Client: A phenylalanine sits on a strand of my target, in a site it shares with helices and loops. The target is a STAS/SEC14 domain-containing protein from Microscilla, and I have an 89-residue minibinder for it.

Target: METLFSDQFNDITYNKENGIHYHILKPTTAQMTEAEFKQMLLNWKQLMFSCNPQWILVDSLNFHFPISPTLQTWVVQNITMPVLAIGSVIKYFFVLPEEFISQLSISQFTDEANNVSQEGKIKYFSSKEAAEIWLKSND

Starting binder: MTLLEKAKEEYEEFIKDLPEAMRMLFNMALKEAEELAEKGESQIKAAKVLILKTYEAMAFFVGNKEAAKKFAKFAEKVKKLIEEYKASQ

Predicted structure:
Amino acid sequence: METLFSDQFNDITYNKENGIHYHILKPTTAQMTEAEFKQMLLNWKQLMFSCNPQWILVDSLNFHFPISPTLQTWVVQNITMPVLAIGSVIKYFFVLPEEFISQLSISQFTDEANNVSQEGKIKYFSSKEAAEIWLKSND
Amino acid sequence: MTLLEKAKEEYEEFIKDLPEAMRMLFNMALKEAEELAEKGESQIKAAKVLILKTYEAMAFFVGNKEAAKKFAKFAEKVKKLIEEYKASQ
Repeated sequence: METLFSDQFNDITYNKENGIHYHILKPTTAQMTEAEFKQMLLNWKQLMFSCNPQWILVDSLNFHFPISPTLQTWVVQNITMPVLAIGSVIKYFFVLPEEFISQLSISQFTDEANNVSQEGKIKYFSSKEAAEIWLKSND
Repeated sequence: MTLLEKAKEEYEEFIKDLPEAMRMLFNMALKEAEELAEKGESQIKAAKVLILKTYEAMAFFVGNKEAAKKFAKFAEKVKKLIEEYKASQ
């Protein structure tokens, strides 16, 4: 495990044994200013552009900064859309609350649609360990 | 109306009152599904890809439980449209 960046708000690491770039958000994110939040995401984006990542994992279970609607638009335009366009990425692993995953109620059909449409780029897990197990066992 | 055109009507109703950030990504998902149909992919595949790409976009809006609930309702409506379409073929 190589540390690419670490501060009070997030850890960005790389594990060369499994090829996953991890972005782990911390409980201290509850204390962020908007400027700190934007800078954290811009820094992460720049690291992802420079690494040619294959597997990106985002663990936001401890992310507590409240995002306003205007800030959400900024995030989509400046972070989300550019990162989704990184051509080297095979899949994004999002670690999400289990309650949120179950609310989407389409996980079984999503797996079938992935197989038909040659694969979705995003997978949801309730822990980073579950994502690591999935990668060892699968395509 | 095609299956995808019916799904699009339901989709536009689903997203109309959502925040701008969500509508931006969700309209991209719709465009991807429409491009598949334009390239000659089946209507059923295009409708399923619309659901899949919208599901993937939800990862960026985890705190929005209301949107997740509306998405689940939309997805059920499209699944029903797919079943009706199959029965009419």

Consultant: Bear in mind that the structures, and every verdict on whether a swap helps binding, are computed rather than measured. Each design alters the parent, meaning the best binder so far.

Client: What does K65→Y do, in the binder's helix 4?

Consultant: The calculation strongly favors it, so it enters the parent. Lysine only grazes target Q103, whereas tyrosine rests against target E99, F100 and Q103, probably burying more surface with its ring. Binder K48 also gains a salt bridge to target E112.

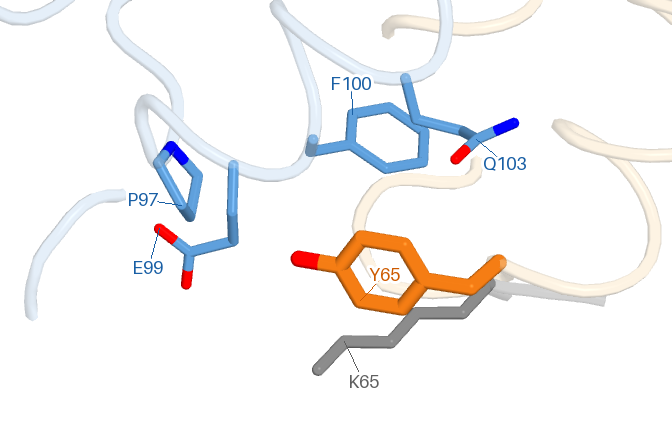
K65→Y, with the old side chain gray, the new one orange, and target P97, E99, F100 and Q103 blue. Throughout, dashed lines are the polar contacts of just the one model drawn; the discussion ignores those that don't recur across predictions.

Client: And M24→I in helix 2, with A72→S in helix 4?

Consultant: This design is favored, and both swaps carry forward. Isoleucine keeps target V76 and Q77 but loses M81, while serine adds a hydrogen bond to the backbone of target Q103. Either could be responsible.

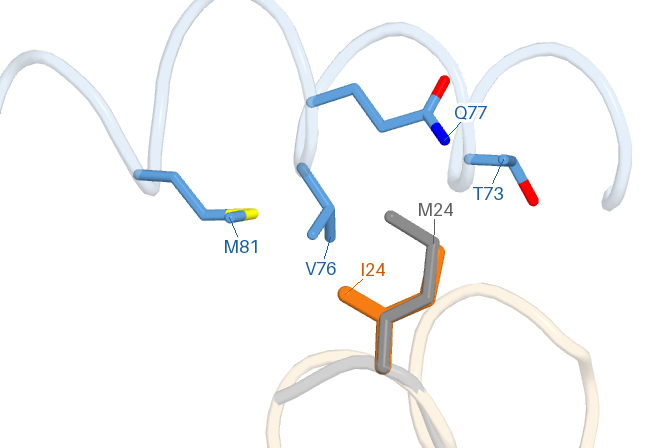
M24→I beside target V76, Q77 and M81.

Client: What about Y55→R in helix 3, with N64→E in the following loop?

Consultant: The calculation favors the pair, making this the parent. Arginine stays against target L104 and Y124, leaves I106, and hydrogen-bonds to the L104 backbone, while a bond to Y124 goes. Position 64 remains peripheral, and neither swap can be credited alone.

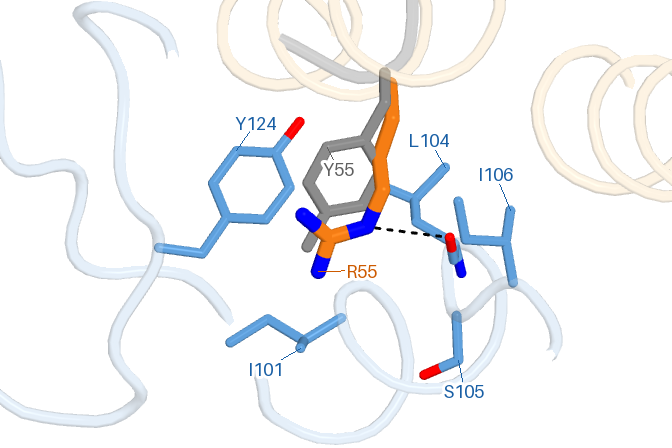
Y55→R among target L104, I106 and Y124.

Client: F61→E in that loop, plus A75→S in helix 4?

Consultant: Strongly disfavored, so the parent stands. Serine gains a hydrogen bond to target S107, but glutamate scarcely reaches target Q72 and V76, which the ring covered. Trading that nonpolar cover for a charge is the likelier cost.

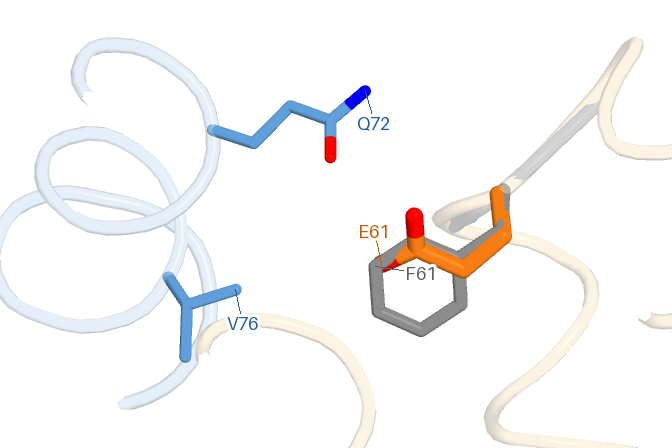
F61→E beside target Q72 and V76.

Client: How do E56→M in helix 3 and A68→T in helix 4 fare?

Consultant: They are heavily disfavored. Methionine still meets target G120 and I122 but loses glutamate's hydrogen bond to the G120 backbone. Threonine stays on target Q103, yet binder S72 loses both bonds to that residue. Either polar loss may matter.

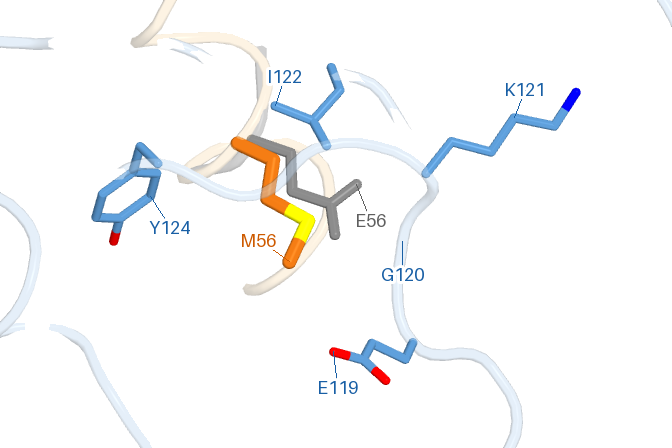
E56→M near target G120, K121 and I122.

Client: Suppose R55→I comes with V62→Y in the loop.

Consultant: The calculation strongly disfavors that, and finds no reliable bound arrangement. The parent's valine nestles against target L96, P97 and F100, where tyrosine may be too large, and an isoleucine side chain cannot supply arginine's hydrogen bond.

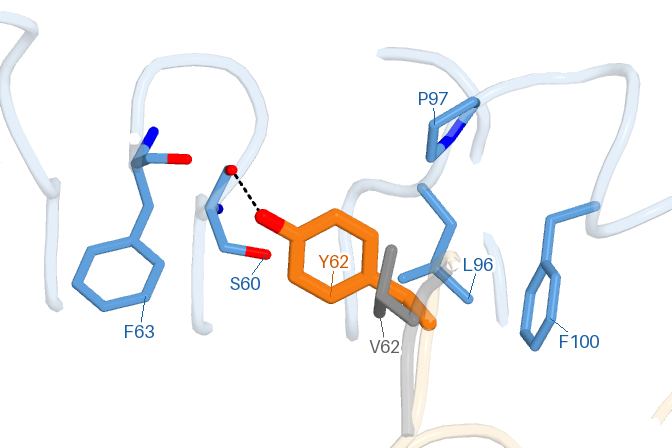
V62→Y with target L96, P97 and F100.

Client: And R55→N alone?

Consultant: It comes out about level, and the parent stays. Asparagine gives up packing against target L104 but keeps the bond to its backbone and adds one to target Y124. Arginine's positive charge therefore seems dispensable.

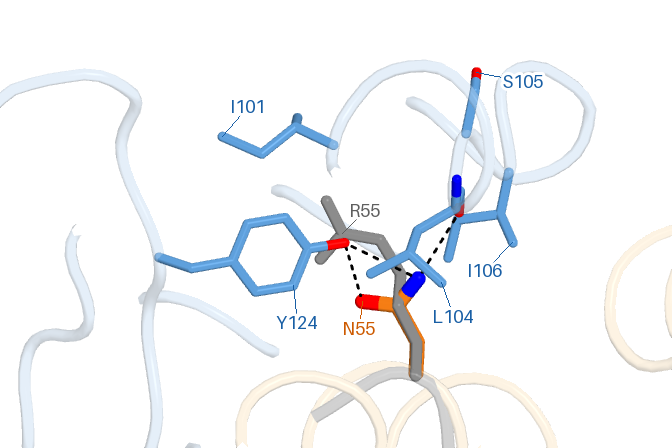
R55→N beside target L104 and Y124.

Client: What of M58→Q in helix 3, with F61→M?

Consultant: That design is disfavored by a wide margin. Position 58 loses target F100, and position 61 loses target V76. Both swaps thin the hydrophobic contact, so the blame cannot be divided.

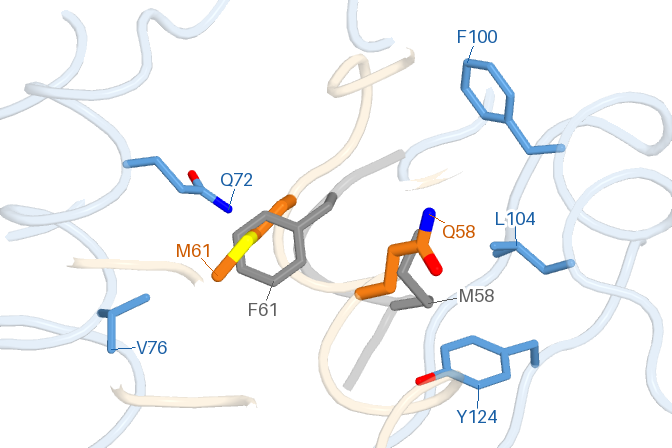
F61→M and M58→Q with target Q72, V76, F100 and L104.

Client: M28→W in helix 2, and V49→N in helix 3?

Consultant: The calculation disfavors them. Methionine lies against target M81, while tryptophan, despite its size, finds no lasting partner. Asparagine gives up valine's contact with target Q118 and merely brushes V116.

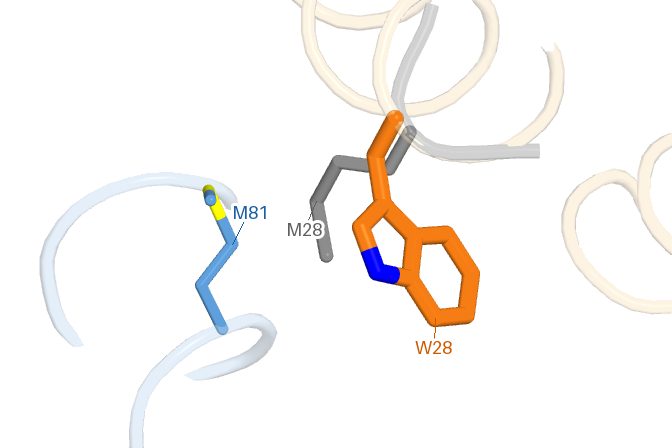
M28→W near target M81.

Client: What happens with F60→Q, in helix 3?

Consultant: It is strongly disfavored. Phenylalanine sits among target T80, L84, F94 and I122. Glutamine hydrogen-bonds to T80 but loses L84 and I122, suggesting that a polar bond is poor compensation in this largely hydrophobic pocket.

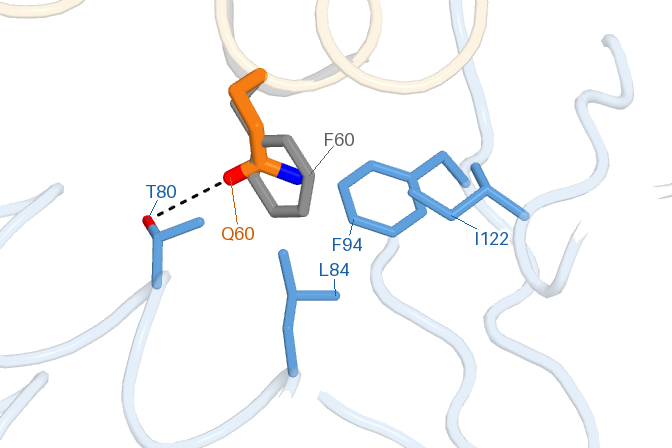
F60→Q among target T80, L84, F94 and I122.

Client: And F60→M, with K48→V in the same helix?

Consultant: The calculation has no real preference, so neither is kept. Methionine retains target T80, F94 and I122, apparently a tolerable nonpolar substitute. Valine trades the salt bridge with target E112 for contact with A113 and V116. The two swaps could also be offsetting each other.

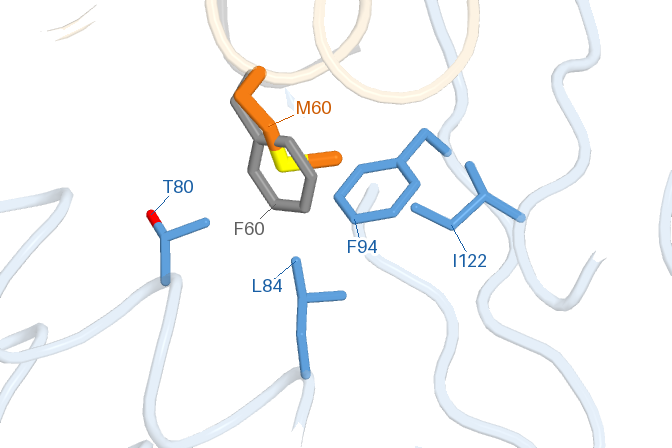
F60→M among target T80, L84, F94 and I122.

Client: How about K53→E, also in helix 3?

Consultant: That is disfavored. Lysine only skims target G120 and glutamate has no steady partner, so their contacts don't explain it. Elsewhere, binder S72 loses a hydrogen bond to target Q103.

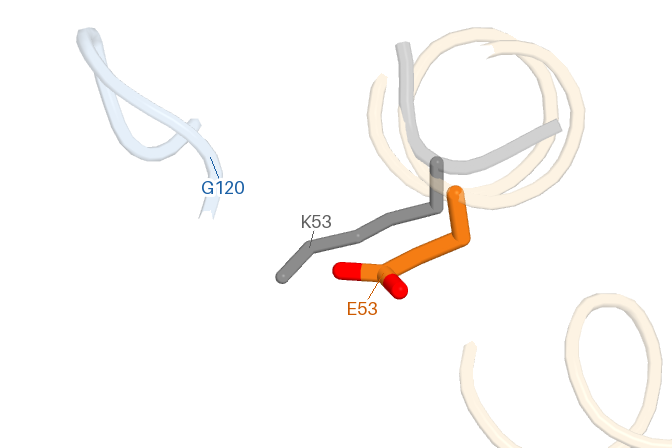
K53→E near target G120.

Client: L25→Y in helix 2, together with R55→K?

Consultant: Sharply disfavored, with no trustworthy model of the complex. Leucine fits against target V76 and T80, where tyrosine might crowd, and lysine may not reproduce arginine's bonding. Both explanations are conjecture.

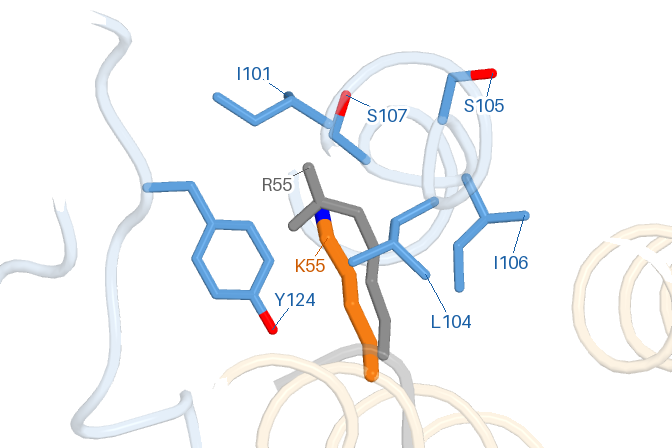
R55→K beside target L104, I106 and Y124.

Client: What does A59→Q do, in helix 3?

Consultant: The calculation strongly disfavors it, and cannot place the binder with confidence. Alanine's methyl group lies directly against target F94, so there is probably no room for a longer, polar side chain.

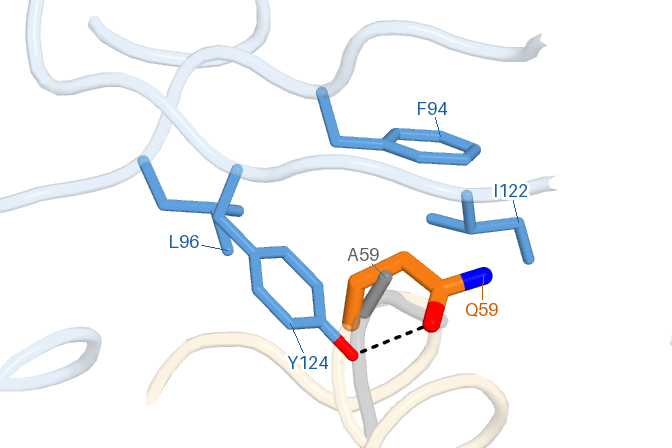
A59→Q with target F94, L96, I122 and Y124.

Client: And K48→Y with F61→T?

Consultant: This pair is heavily disfavored. Tyrosine touches target F109 and E112 without the salt bridge, and threonine lets go of target Q72 and V76. Binder I24 and M58 also lose contacts, suggesting a wider loosening.

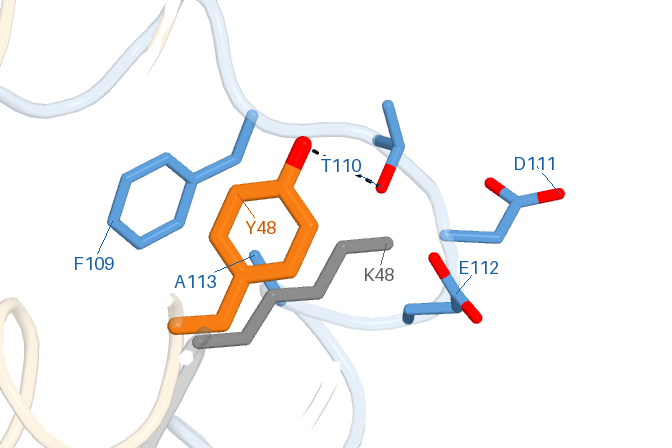
K48→Y beside target F109 and E112.

Client: V62→W by itself?

Consultant: It is disfavored by the calculation. Tryptophan keeps target L96 and F100 and reaches S60 and F63, but loses P97, while binder S72 drops a bond to target Q103. Compact valine presumably fits better.

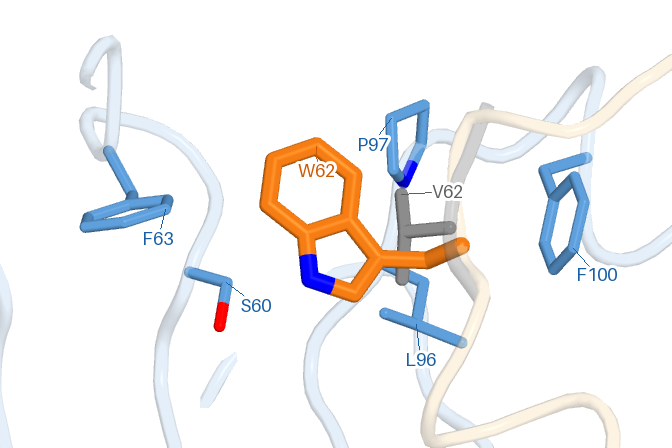
V62→W among target S60, F63, L96, P97 and F100.

Client: What about K69→I and A75→G, in helix 4?

Consultant: The result is essentially neutral, leaving the parent in place. Isoleucine settles against target Q103, which lysine only grazed, and position 75 hardly meets target I106 either way.

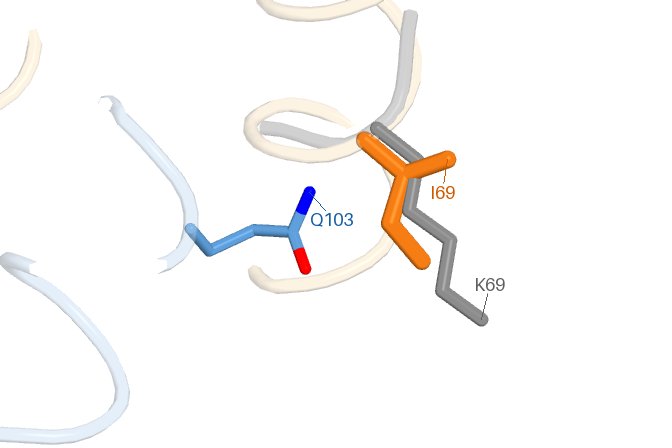
K69→I beside target Q103.

Client: Which design comes out best overall?

Consultant: The one carrying K65→Y, M24→I, A72→S, Y55→R and N64→E. The calculation strongly favors it over the start, and its interface is confidently predicted.

Its sequence: MTLLEKAKEEYEEFIKDLPEAMRILFNMALKEAEELAEKGESQIKAAKVLILKTREAMAFFVGEYEAAKKFSKFAEKVKKLIEEYKASQ

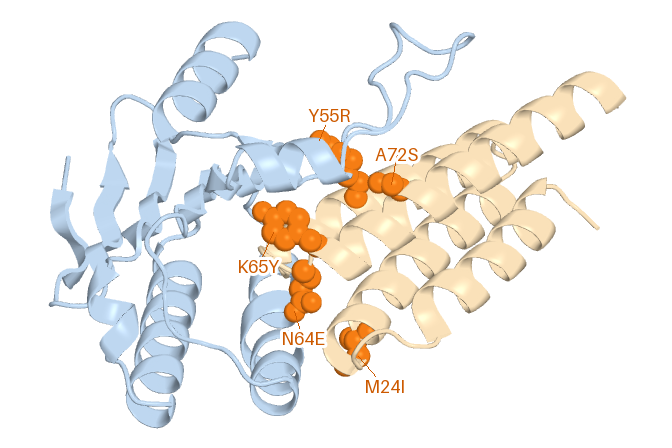
The whole complex, target pale blue and binder pale orange, with side chains that differ from the start as orange spheres.

Client: So what does this target want from a binder?

Consultant: The predictions favor a hydrophobic center built from helix 3 and the loop after it. That means a small alanine at 59 against target F94, a large nonpolar residue at 60, and a compact valine at 62. Just beyond, tyrosine is preferred to lysine at 65, against target E99 and F100. Binder F61 over target V76 also looks important, and L25 and M58 may be, though these change only in paired swaps.

Around that center, the favored design hydrogen-bonds to the target's backbone through polar side chains at 55, 56 and 72, with arginine or asparagine serving at 55. The predictions argue against extra bulk at 59 or 62, polar replacements at 60 or 61, and glutamate at 53.